User: What chemical problem does this site on a PadR family transcriptional regulator from Bacillota pose for a nanobody?

Target sequence: MNSKYERQLKKGVLEILVLKLLDQQTMYGYQIIQTLKDYSNSMFLLKEGTLYPILYRLEDEGCLTSFWNHSDSKDVPKKFYKITEKGKQTLKELIDLWTVFSLEVSKILEDSKDE

Starting nanobody: QVQLQESGGGLVAAGGSLRLSCAASGNVSDILVTGWYRQAPGKERELVASIWSFGDTYYADSVKGRFTISRDNAKNTVYLAMASLKPEDTAVYYCAALRPSDIPDGYSGTITFPYWGQGTQVTVSS

The two are predicted to dock like this:
Amino acid sequence: MNSKYERQLKKGVLEILVLKLLDQQTMYGYQIIQTLKDYSNSMFLLKEGTLYPILYRLEDEGCLTSFWNHSDSKDVPKKFYKITEKGKQTLKELIDLWTVFSLEVSKILEDSKDE
Amino acid sequence: QVQLQESGGGLVAAGGSLRLSCAASGNVSDILVTGWYRQAPGKERELVASIWSFGDTYYADSVKGRFTISRDNAKNTVYLAMASLKPEDTAVYYCAALRPSDIPDGYSGTITFPYWGQGTQVTVSS
């Protein structure tokens, strides 16, 4: 039973990871879900109800734009998401923040060890 | 193997409403995308709307604001609510479905619907 603590820890990073994937490549929703699952050996499984709120919020904040790909009548329409320049800057800030945050947390966790 | 059955078609006066249903049976636990197409006499089949399991919906420009696609997962049924119908909406309406196993490896490239229903006629009289 790690769902509560795992969800709490993951909640802080999923948005950063989605931005990172989209900084590497424009992707549609299912592609984002599968790519994150594959990169993390299934540690980060985005469920149907988790991804869309993240994408919507990021787009509303101006970090992403989206467009439909529907050029062929046989093709299933896919909604692609693309990172914006604001999104790239936000990602850089989040990575820097995560780096400092992680270091300070590690210092506290290690400094509390008994000898 | 997925089997699709449309229903809800019929004759309706211009300005009226209809709701089409696409009931799925067979191996349906993980249908990823459902689409509605239509084909008018003498015209090519065209996509009307589609819905992804995680909520993304697409509408053709000709039906935006008038048609709504929705899903009932408990019944494995997708609906097309059609309002403010026009004679130009007269067509045979087909539903189509796709499962995750039907997406090519790599998740890029063309994705097409492998499963189709038989169609239901919608006729809008002036």

Advisor: The binder has to cover greasy groups while accommodating the charges among them. The target offers aromatic rings (Y28, Y30, W68), acidic E48, and a loop where nonpolar V76 and P77 lie between D75 and K78. Numbering runs sequentially along each chain, without an antibody scheme. All structures and binding effects here come from computer prediction rather than experiment.

User: Does the F54Q variant show enhanced affinity over the starting design?

Advisor: Yes, predicted affinity is enhanced. In CDR2, F54 lies against the target's G29, Y30, I33 and E48. Glutamine instead rests on the target's Y52 and hydrogen-bonds to it, suggesting that a polar partner suits this spot. Elsewhere, the binder's W52 gains W68, while its Y107 loses side-chain contact with Y30 and Q34. This variant becomes the baseline.

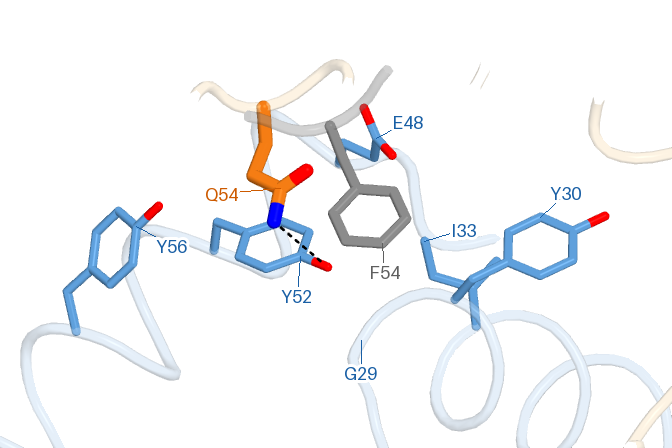
F54Q, with the old side chain gray, the new one orange, and target residues including Y30, E48 and Y52 blue. Only one of the repeated predictions is pictured each time, with dashes for its possible hydrogen bonds; the discussion ignores those that don't recur across predictions.

User: Does S53T improve binding to the target?

Advisor: No, it makes predicted binding worse. The CDR2 serine hydrogen-bonds to the target's E48, whereas threonine only grazes it. The added methyl may keep the hydroxyl from lining up. Serine stays.

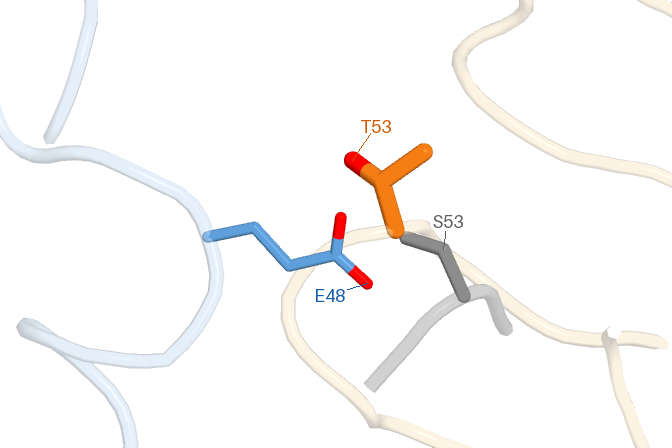
S53T beside the target's E48.

User: What does T110W do to affinity?

Advisor: It leaves predicted affinity about the same. In CDR3, T110 touches the target's D75 and hydrogen-bonds to S71. Tryptophan keeps only the D75 contact, so its large ring finds no new partner. The binder's Y107 gains Q31 and Q34, while its T112 loses K74. The baseline stands.

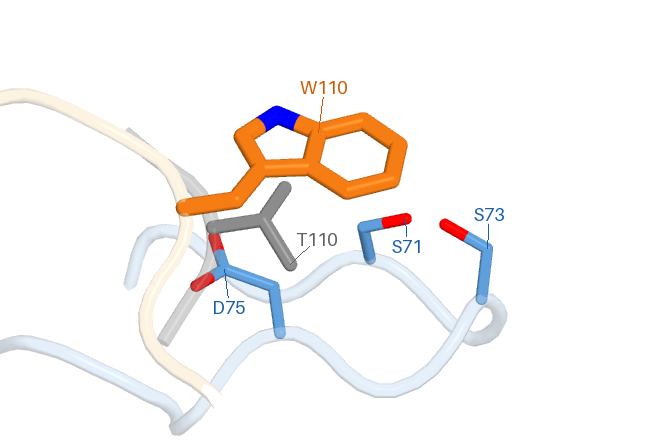
T110W with the target's S71, S73 and D75.

User: Is the T110S variant a stronger binder?

Advisor: No, it is predicted to bind about as well. Serine hydrogen-bonds to the target's D75 instead of S71, and the binder's I111 loses its backbone bond to D75. With both small and large residues tolerated, position 110 seems permissive. Threonine stays.

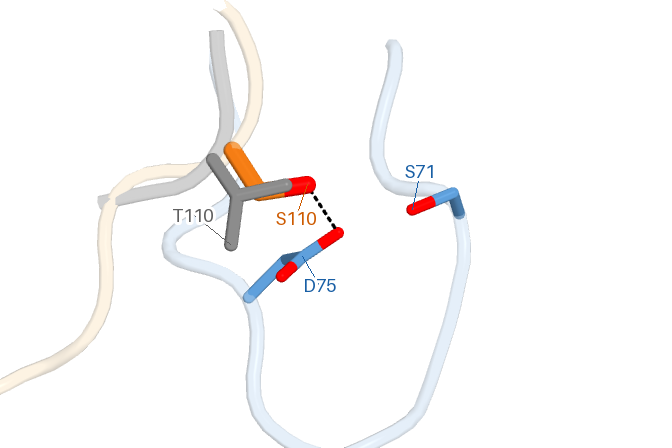
T110S with the target's S71 and D75.

User: Is I111V likely to make the binder stickier?

Advisor: No, predicted binding is essentially unchanged. This CDR3 residue hydrogen-bonds through its backbone to the target's D75 and V76, and nestles against V76. Valine preserves all that and adds contact with K78, while the binder's Y107 reaches Q31, Q34 and D38. The extra contacts bring no clear benefit, and the mutation is dropped.

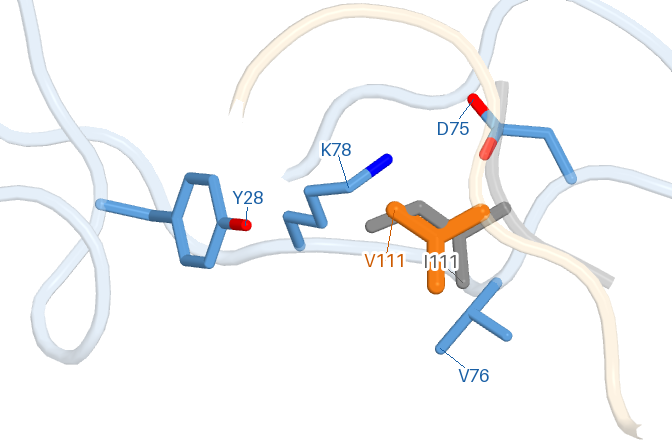
I111V with the target's Y28, D75, V76 and K78.

User: Does I111L strengthen binding?

Advisor: Yes, it strengthens modelled binding. Leucine keeps the backbone bonds and the V76 contact, and also meets the target's Y28 and K78. Branching farther from the backbone may let it fit better against these side chains. The binder's Y107 gains Q31 and Q34 and its T112 loses K74, but those shifts also accompany the neutral T110W. I111L joins F54Q in the baseline.

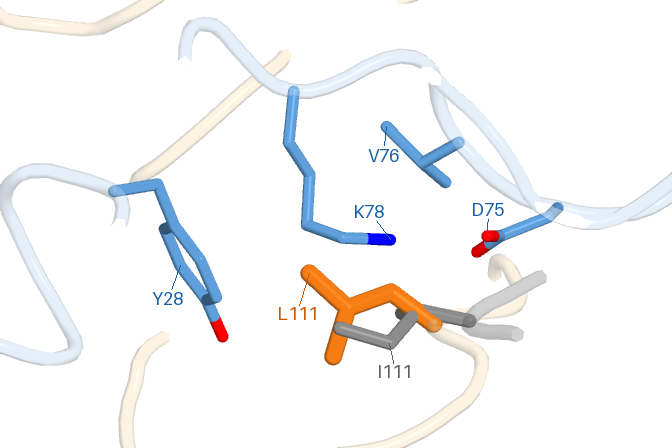
I111L with the target's Y28, D75, V76 and K78.

User: Does the F113Y variant show enhanced affinity over that baseline?

Advisor: No, predicted affinity is comparable. Either ring at this CDR3 position leans on the target's V76, and the added hydroxyl finds no partner on the target. The binder's Y107 loses its Q34 contact and its backbone bond to Y28, without evident cost. Phenylalanine stays.

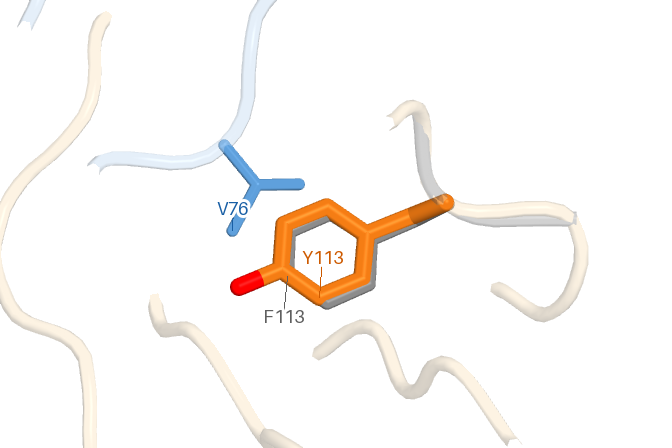
F113Y beside the target's V76.

User: Does L111E improve binding?

Advisor: No, it makes predicted binding worse. Glutamate retains the backbone pairing with the target's V76, but loses the bond to D75 and leucine's snug fit against Y28, V76 and K78. No salt bridge to K78 appears. This spot probably favors hydrocarbon, including the lysine's greasy stem, so leucine stays.

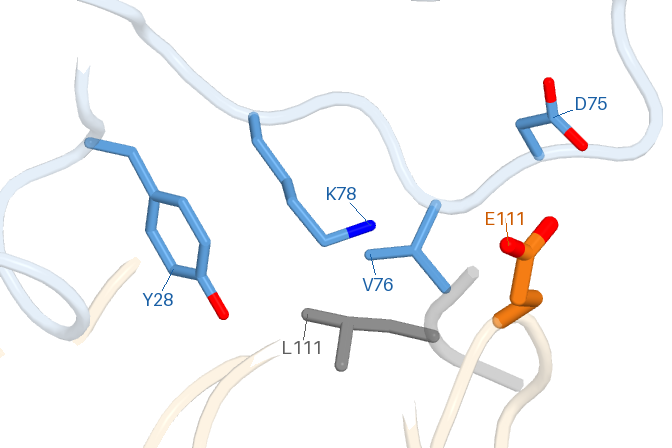
L111E with the target's Y28, D75, V76 and K78.

User: What does T57A do to affinity?

Advisor: It raises predicted affinity. Threonine and alanine alike only brush the target's W68 from CDR2, and the binder's L111 loses contact with Y28. The contacts do not explain the gain, though they suggest that L111 need not touch Y28. T57A enters the baseline alongside F54Q and I111L.

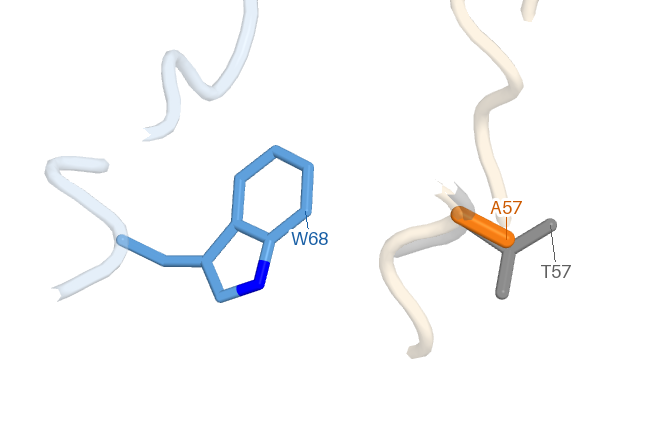
T57A near the target's W68.

User: Is the S53R variant a stronger binder?

Advisor: No, it is expected to bind about as well. Arginine lies along the target's E48 and replaces serine's hydrogen bond with a salt bridge. The cost of ordering and desolvating a long charged side chain may offset the attraction. Serine stays.

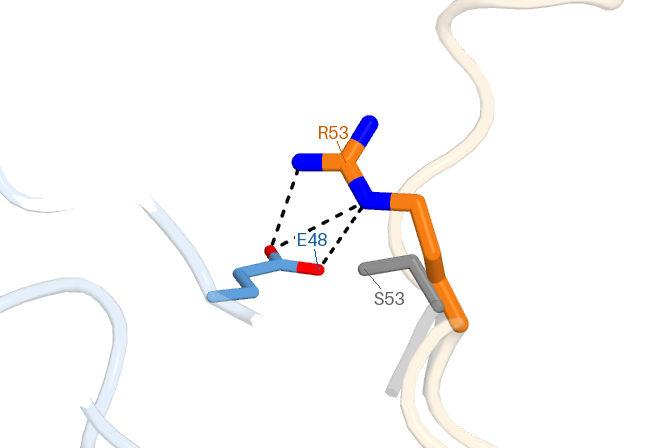
S53R beside the target's E48.

User: Is F113Y likely to make the binder stickier now that A57 is present?

Advisor: No, predicted binding is again about the same. Tyrosine covers the target's V76 as phenylalanine does, this time with no contacts changing elsewhere. The hydroxyl seems to add nothing, and the baseline keeps F113.

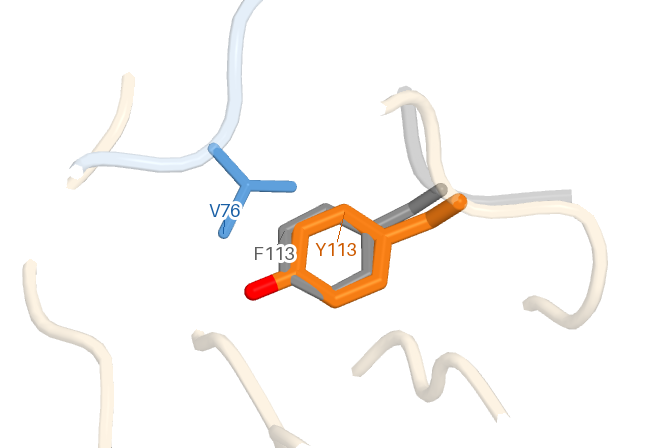
F113Y with the target's V76.

User: Does Y58F strengthen binding?

Advisor: No, modelled binding stays about the same. In CDR2, Y58 sits against the target's W68, H70 and P77 and hydrogen-bonds to H70. Phenylalanine loses the bond but keeps the ring contacts, so the hydroxyl appears dispensable. The mutation is not carried forward.

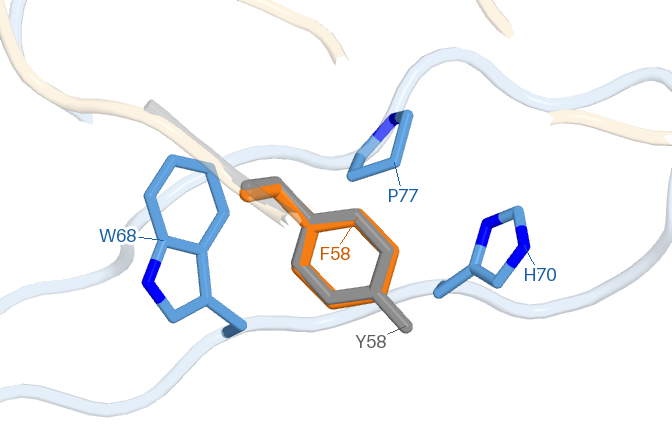
Y58F with the target's W68, H70 and P77.

User: Does the Y107G variant show enhanced affinity over the baseline?

Advisor: No, predicted affinity is comparable. In the baseline, this CDR3 tyrosine spreads across the target's Y30, Q31 and Q34 and hydrogen-bonds to D38. Glycine keeps only the backbone bond to Y28. The side chain apparently contributes little overall despite its broad footprint. Y107 stays.

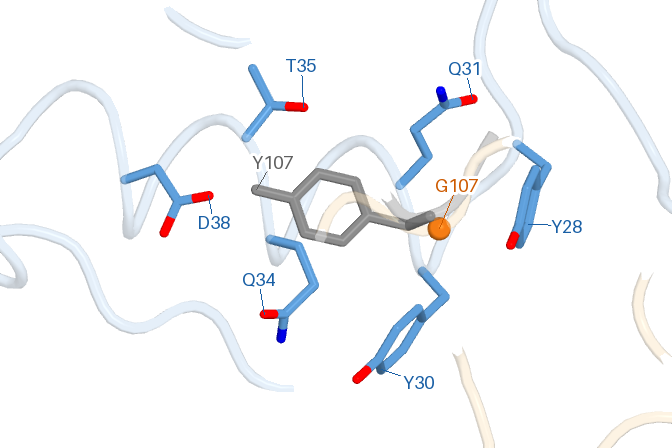
Y107G with target residues including Y28, Y30, Q31, Q34 and D38.

User: Does S53Y improve binding?

Advisor: No, it makes predicted binding worse. Tyrosine gives up serine's hydrogen bond to the target's E48 and makes no lasting contact in return. Size alone is an unlikely cause, since arginine is tolerated. What serine and arginine share, and threonine and tyrosine lack, is a polar interaction with E48. Serine stays.

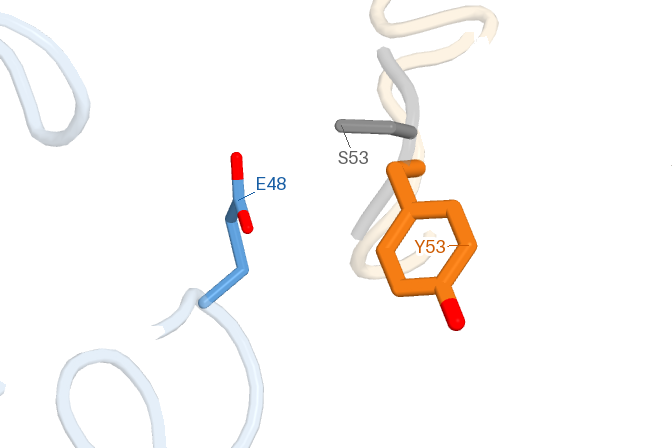
S53Y near the target's E48.

User: What does L32V do to affinity?

Advisor: It sharply reduces predicted affinity. Both residues touch the target's Y30 from CDR1, but other contacts shift. The binder's W52 gains V76, its Y107 loses Q31, Q34 and D38, and its D105 hydrogen-bonds to Q34 while approaching the like-charged D38.

Given the Y107G result, the tyrosine's losses probably cannot explain the drop. The shorter valine may support the neighboring loops less well and allow that acid repulsion, but this is an inference. The baseline keeps leucine.

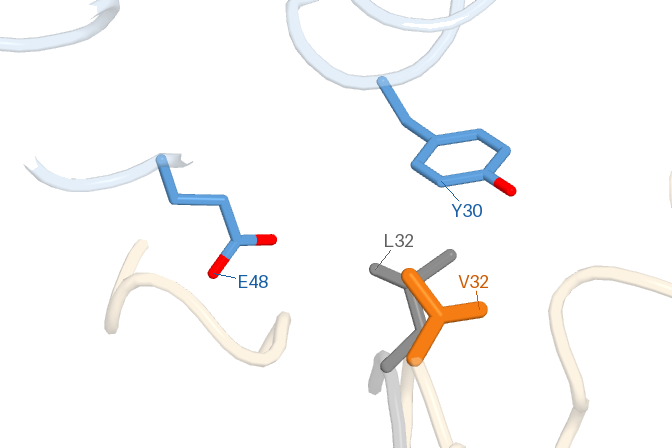
L32V with the target's Y30 and E48.

User: Which design comes out best overall?

Advisor: The one carrying F54Q, T57A and I111L. It is predicted to bind far better than the start, with moderate confidence in the modelled interface.

Final sequence: QVQLQESGGGLVAAGGSLRLSCAASGNVSDILVTGWYRQAPGKERELVASIWSQGDAYYADSVKGRFTISRDNAKNTVYLAMASLKPEDTAVYYCAALRPSDIPDGYSGTLTFPYWGQGTQVTVSS

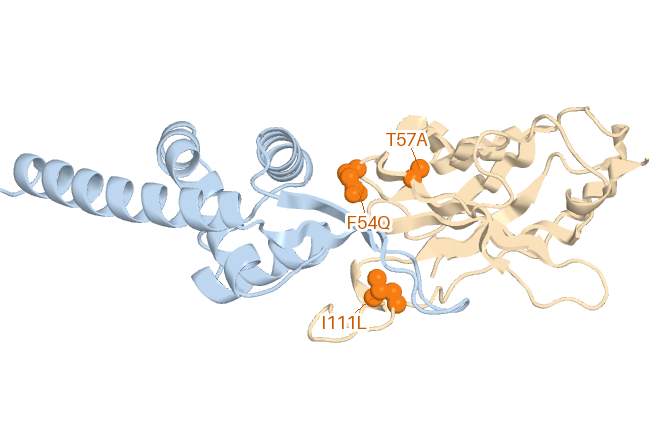
The final complex, with the target pale blue, the binder pale orange, and the side chains changed by F54Q, T57A and I111L as orange spheres.

User: What does this target want from a binder?

Advisor: The predictions favor nonpolar side chains on its greasy patches, with a few well-placed polar partners. In CDR3, they favor leucine at 111 against the target's V76 and K78, with backbone bonds to D75 and V76. In CDR1, they favor leucine at 32 against Y30. In CDR2, they favor serine or arginine at 53 to engage E48, glutamine at 54 to meet the target's Y52, and alanine at 57 for reasons that remain unclear.

Rings at binder positions 58 and 113 cover the target's W68, H70, P77 and V76, with or without a hydroxyl. The binder's W52 also sits among Y28, W68 and K78, though no variant tests it. Positions 107 and 110 tolerate very different side chains.

The changes to avoid, by these predictions, are glutamate at 111, residues at 53 that lose hold of E48, and above all valine in place of leucine at 32.